# Mutating a minibinder against a Tol-pal system-associated acyl-CoA thioesterase

Target, from Acetobacteraceae: MATHKIRFRVYYEDTDAGGIVYHARYLGFAERARSEAMRDADASVTELLNDFGLAFVVRQASIRYRSPLRLDDEMEIETALEAMTPTRLKLQQTVRNFSKGNETAVVIDVELACLSAETMKPAKIPPRWCDAVRKLEAGEV

Starting binder: GSKYKIESSKDPNGYLIVDVYDENGVLVLRLKIEKKPDEVKVDIIFNGPLTIKEIEEILKLVLQ

Backbone model:
Amino acid sequence: MATHKIRFRVYYEDTDAGGIVYHARYLGFAERARSEAMRDADASVTELLNDFGLAFVVRQASIRYRSPLRLDDEMEIETALEAMTPTRLKLQQTVRNFSKGNETAVVIDVELACLSAETMKPAKIPPRWCDAVRKLEAGEV
Amino acid sequence: GSKYKIESSKDPNGYLIVDVYDENGVLVLRLKIEKKPDEVKVDIIFNGPLTIKEIEEILKLVLQ
Repeated sequence: MATHKIRFRVYYEDTDAGGIVYHARYLGFAERARSEAMRDADASVTELLNDFGLAFVVRQASIRYRSPLRLDDEMEIETALEAMTPTRLKLQQTVRNFSKGNETAVVIDVELACLSAETMKPAKIPPRWCDAVRKLEAGEV
Repeated sequence: GSKYKIESSKDPNGYLIVDVYDENGVLVLRLKIEKKPDEVKVDIIFNGPLTIKEIEEILKLVLQ
């Protein structure tokens, strides 16, 4: 599987009063992970916005919470492409607890739409960003 | 108070459905929550573009 991996540490700001990462926070970590995947492929989200007036926006998400991360845990987020159309991306982002044997903690299936930032209407993903996303494809079928 | 109005219900299979509306009565997102012994699954459909920060804000209200 050809995927992107990045690590984040859990800090106080990420946790609730019980000391675990609050449920919604994983969407923020996931957004950072996919933004860094695109940057690493020389196709940053800021270039997409500034040079093309386009942005990726979340349209659907399916999140499976299996186990919590806690203060000072380090997570590894693996981002993989599941499907792409001219205007949409489907990604699977797997959050593993690197501090605890890299066990799978949260699985996020996210669908993104490419939109014009000015009109908020669907727009085609430019070729350079399509190429960047394809680098996240699983290996040979 | 909150600028969002939250309504919950059950679907025919007993899953918790949460609808979130803005101050104009427009649906901004819908959640379906399925609790299992070893995982909680949350499906979210967004009705309009929201930033991740806005989504986190809403989900803190709903998943509390």

All structures and binding effects here are computer predictions, not measurements.

## I44V and E56K

Do I44V and E56K leave the starting binder's predicted affinity intact? No, it drops sharply. V44 keeps the backbone hydrogen bond to target A61, but helix residue 56 loses its hydrogen bond to target Y22 and salt bridge to target R25. Placing lysine near that arginine is plausibly costly. The starting design remains the reference.

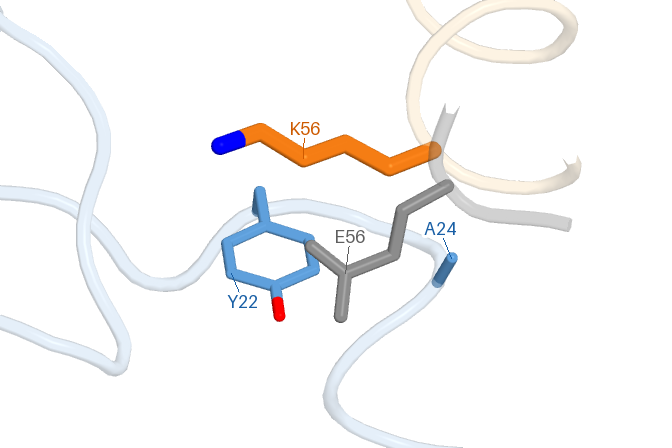
E56K near target Y22 and A24, with the old side chain gray and overlaid on the new pose, the new one orange and the target blue. Dashes in these pictures mark polar contacts in a single prediction; only those that persist from model to model count as bonds in the text.

## K41N, V42G, I52L and E56T

Do K41N, V42G, I52L and E56T make a weaker predicted binder? Yes, much weaker. No reliable binding arrangement emerges, so the new contacts are unknown. Binder V42 normally pairs with target I63 and touches Y65; flexible glycine may destabilize that strand.

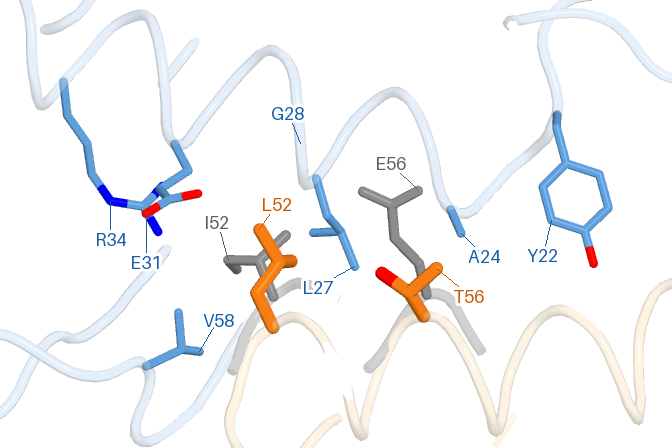
I52L and E56T near target Y22, A24 and E31.

## E39D and K41L

Is the E39D/K41L variant predicted to bind more strongly than the reference? No, more weakly. The shorter D39 forms its salt bridge with target R64 instead of R66, while L41 touches R64 as lysine did. The switch may matter, but neither mutation is tested alone.

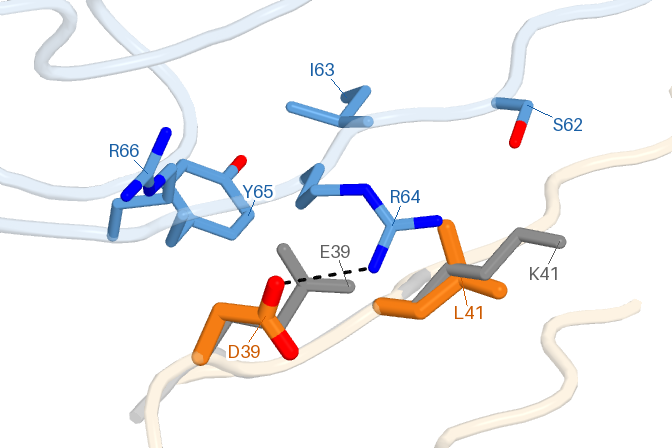
E39D and K41L beside target R64 and R66.

## I52F and E56I

With I52F and E56I, would the modelled complex be more or less stable? About equally stable. F52 reaches beyond target E31 to L27 and G28, and I56 rests against A24 and L27. This nonpolar contact may offset losing the glutamate's polar bonds and binder P49's contacts. The reference stands.

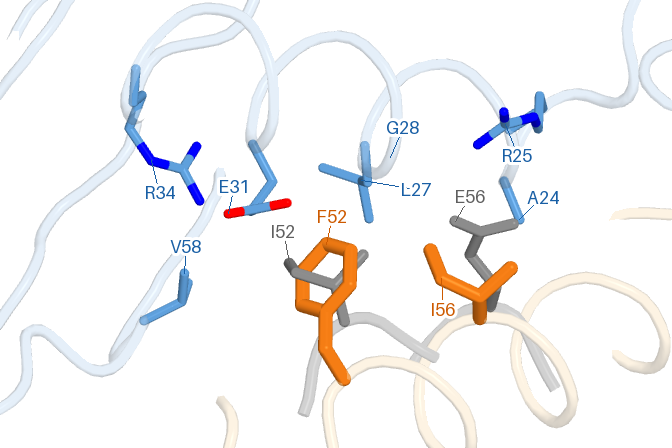
I52F and E56I against target A24, L27, G28 and E31.

## E39W and V42L

What do E39W and V42L do to predicted affinity? They reduce it. L42 preserves valine's contacts, but W39 cannot form the salt bridge with target R66. Binder K41 also sits near the like-charged target R64, possibly adding repulsion.

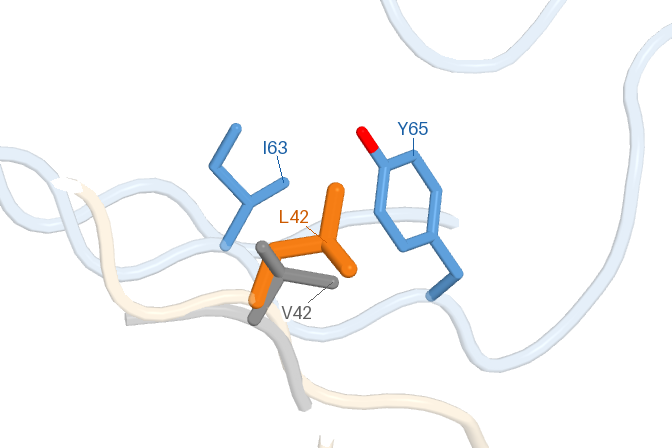
V42L beside target I63 and Y65.

## V40I, I44V, I52D and E56R

Does predicted affinity survive V40I, I44V, I52D and E56R intact? No, it drops. The strand's backbone bonds persist, but D52 puts negative charge beside target E31, and R56 gives up the bonds to target Y22 and R25. Poor charge matching is a likely contributor.

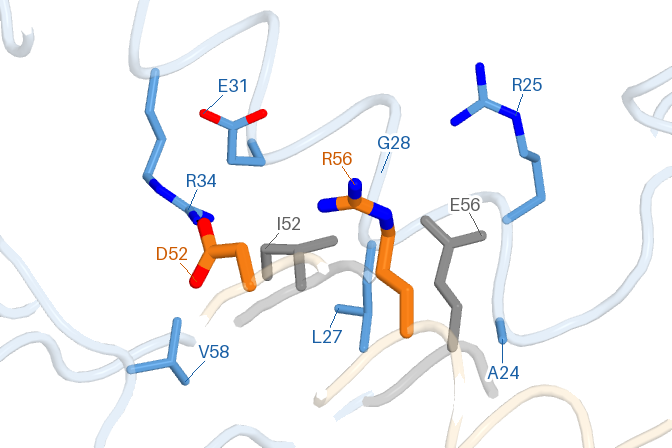
E56R and I52D near target R25, L27 and E31.

## D43T and I44M

Are D43T and I44M expected to weaken binding? No, they strengthen it, and this variant becomes the reference. T43 trades a hydrogen bond to target S62 for contact with Q60. M44 keeps its backbone bond to target A61 and reaches L27, while binder I52 and I55 meet target A24. Better nonpolar packing may explain the gain.

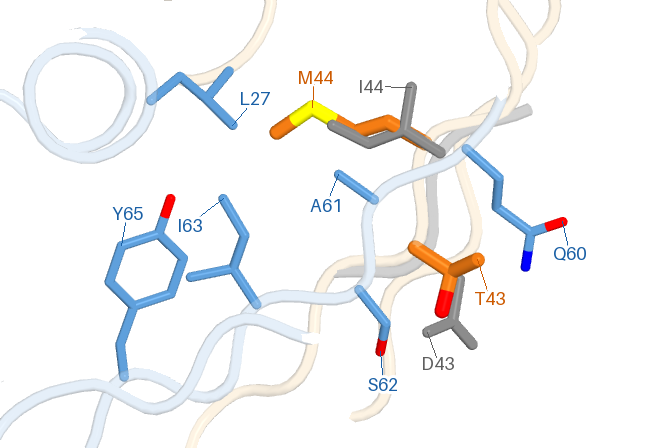
I44M and D43T with target L27, Q60, A61 and S62.

## E39K and V40A

Is the E39K/V40A variant a stronger predicted binder than the reference? No, a weaker one. A40 still bonds to the backbone of target Y65, but K39 loses the salt bridge to target R66 and hardly meets the surface. The target's arginines probably repel it.

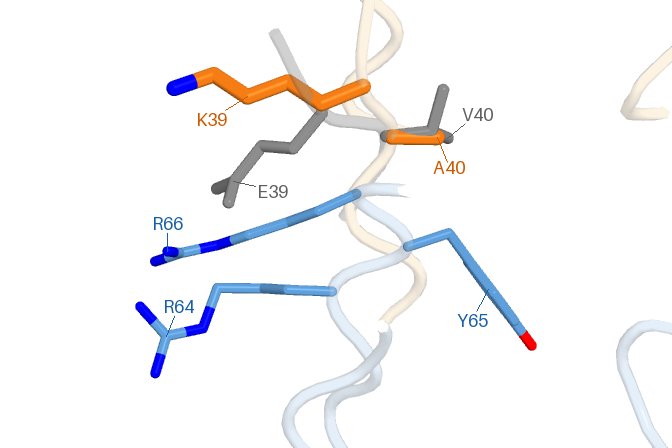
V40A and E39K near target R64, Y65 and R66.

## S8R, V40L, F46I and G48V

Would S8R, V40L, F46I and G48V make the predicted complex more or less stable? More stable, so all are carried into the new reference. L40 adds side-chain contact with target H23 and Y65. I46 keeps phenylalanine's contacts with target V58 and R59 and gains a hydrogen bond from its backbone to R59. Binder P49 settles against target L115 and M120, although the contacts of I52 and I55 with target A24 fade. R8 and V48 make no lasting target contact, and individual contributions are unresolved.

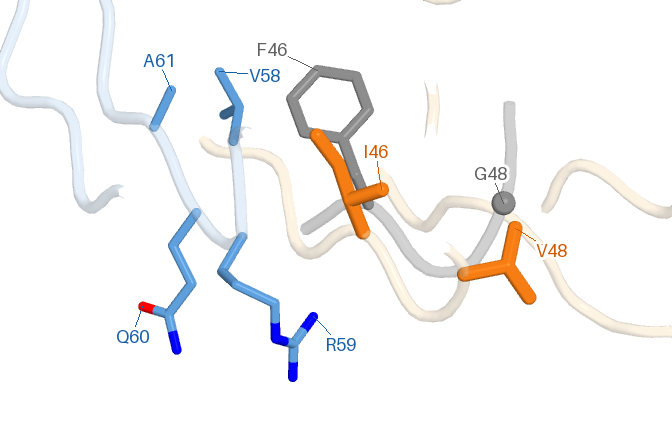
F46I and G48V near target V58 and R59.

## L40F and P49K

How do L40F and P49K affect predicted affinity? They reduce it. F40 touches the same target residues as leucine, but K49 loses target L115, and binder I46 loses its added bond to target R59. Proline's rigidity may help hold this loop in place.

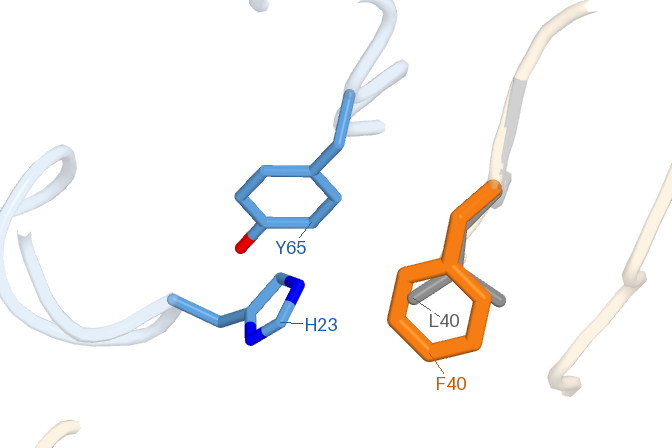
L40F against target H23 and Y65.

## E39F and N47D

Do E39F and N47D leave predicted affinity intact? Yes, roughly, and the reference stays. F39 lies against target R64 and R66 without a salt bridge, while D47, like asparagine, only grazes target R59. Aromatic rings can interact favorably with arginine, which may compensate here, though tryptophan offered no evident rescue earlier.

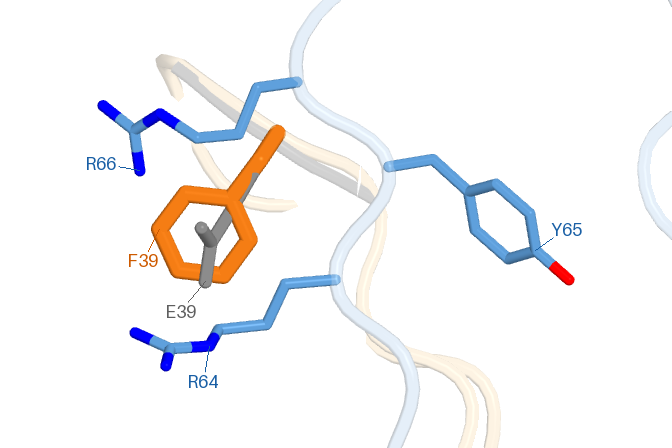
E39F beside target R64 and R66.

## E39K, I46L, I52V and E56D

Do E39K, I46L, I52V and E56D weaken predicted binding? Yes, greatly. L46 preserves isoleucine's contacts, and V52 adds target L27. However, K39 loses the salt bridge to target R66, and D56, perhaps too short, loses the one to target R25. Giving up both without much new packing could explain the large drop.

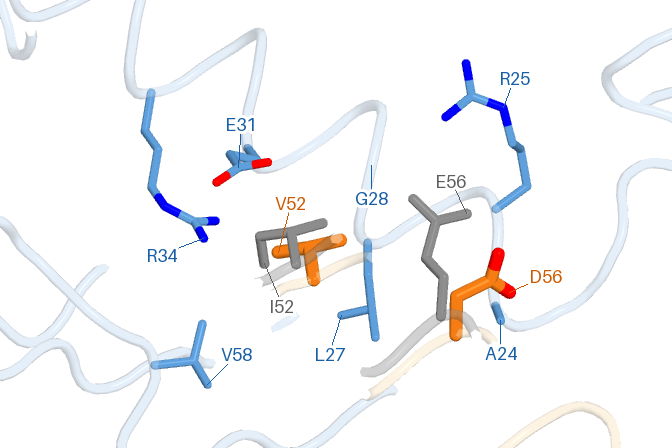
E56D and I52V near target A24, R25, L27 and E31.

## L40D and Q64R

Is the L40D/Q64R variant predicted to outdo the reference? No, it is about equivalent and is not kept. D40 retains the backbone bond to target Y65 but loses leucine's packing. Binder R64 only brushes target D16, Y22 and H23. These contacts do not clearly explain why the loss is tolerated.

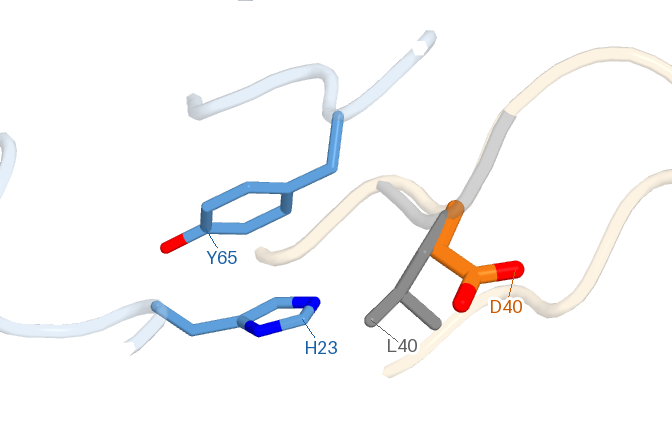
L40D near target H23 and Y65.

## L40A and L50I

Would the modelled complex be more or less stable with L40A and L50I? Less stable. A40 loses side-chain contact with target H23 and Y65, and I50 loses a faint touch on target V57. Reduced packing may contribute, but the L40D variant held up without those position 40 contacts.

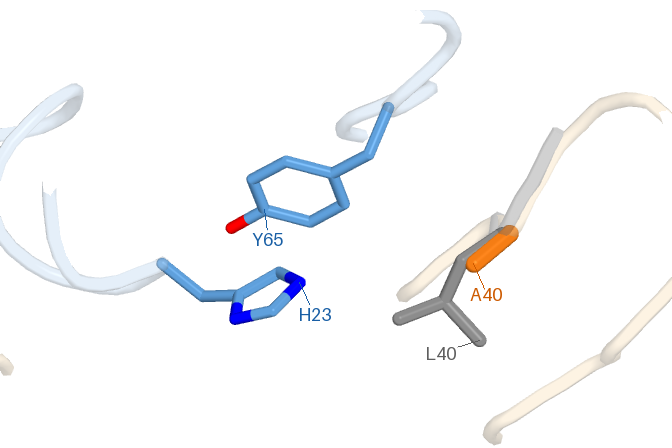
L40A near target H23 and Y65.

## V20A and E56M

What do V20A and E56M do to predicted affinity? They raise it, and both enter the reference. M56 gives up the salt bridge to target R25 and a hydrogen bond to the G28 backbone, instead lying across A24, R25 and L27. A long nonpolar chain seems to suit this patch. Binder Q64 also gains backbone hydrogen bonding with target H23. Position 20 has no steady target contact, though A20 could act indirectly.

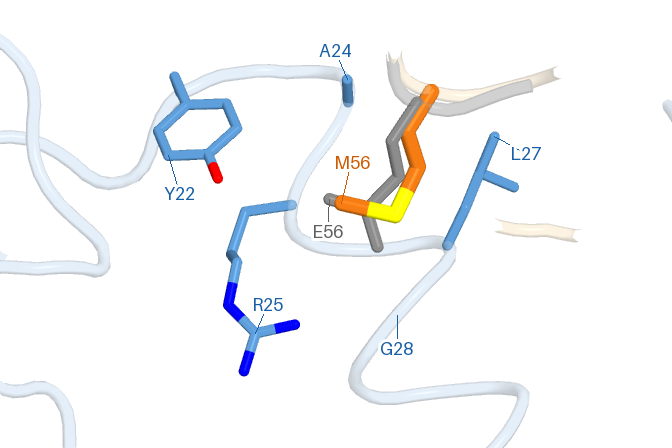
E56M against target A24, R25 and L27.

## E39W and I46Q

Is predicted affinity preserved with E39W and I46Q? No, it falls. W39 touches target R64 and R66 but lacks the salt bridge. Q46 gains a hydrogen bond to the backbone of target V58 and loses the added bond to R59. Its polar amide may fit less well than a hydrocarbon side chain.

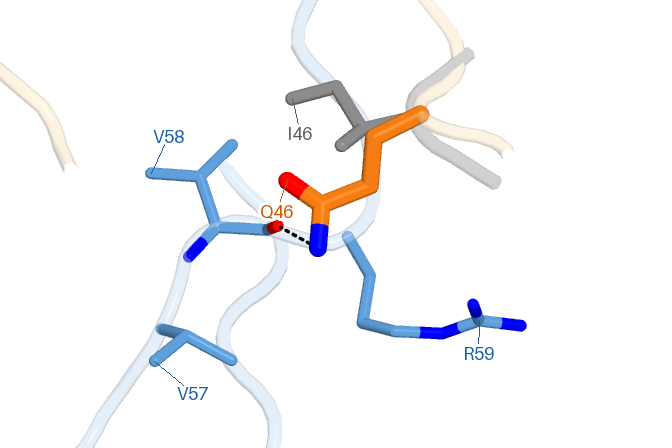
I46Q beside target V58 and R59.

## I46E and I52S

Do I46E and I52S make a weaker predicted binder? Yes, weaker. E46 forms a salt bridge with target R59 but leaves V58, and S52 replaces packing against target E31 with a hydrogen bond. Polar groups must shed water to pair up, so these bonds may not repay the lost nonpolar contact.

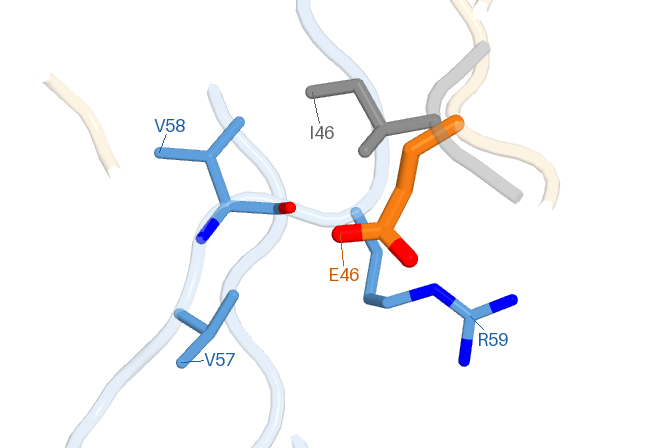
I46E near target V57, V58 and R59.

## What the predictions favor

The best design is the V20A/E56M variant, which also carries S8R, V40L, D43T, I44M, F46I and G48V. It is predicted to bind far better than the starting design, with a confidently modelled interface.

Final binder: GSKYKIERSKDPNGYLIVDAYDENGVLVLRLKIEKKPDELKVTMIINVPLTIKEIMEILKLVLQ

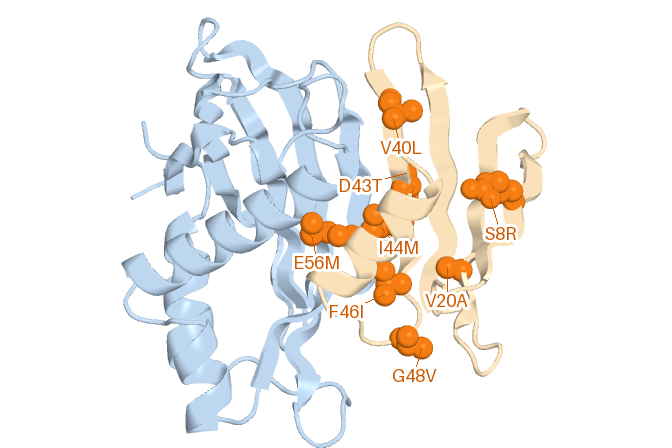
The final complex, with the target pale blue, the binder pale orange and side chains changed from the start as orange spheres.

The predictions favor a binder strand whose positions 40, 42, 44 and 46 pair through their backbones with target Y65, I63, A61 and R59. Nonpolar side chains do best there: leucine, valine, methionine and isoleucine, respectively. At one end, binder E39 complements target R66, with phenylalanine a possible substitute. At the other, binder P49 fits against target L115 and M120.

The binder's helix is best served by nonpolar residues too, with I52 against target E31 and M56 across A24, R25 and L27. Binder L59, K60 and L63 extend the interface over target A24, Y22 and H23.

Because mutations always come in groups, the warnings are tentative. The predictions disfavor lysine or tryptophan at binder position 39, glycine at 42, polar replacements at 46 and 52, and positive or short polar side chains at 56.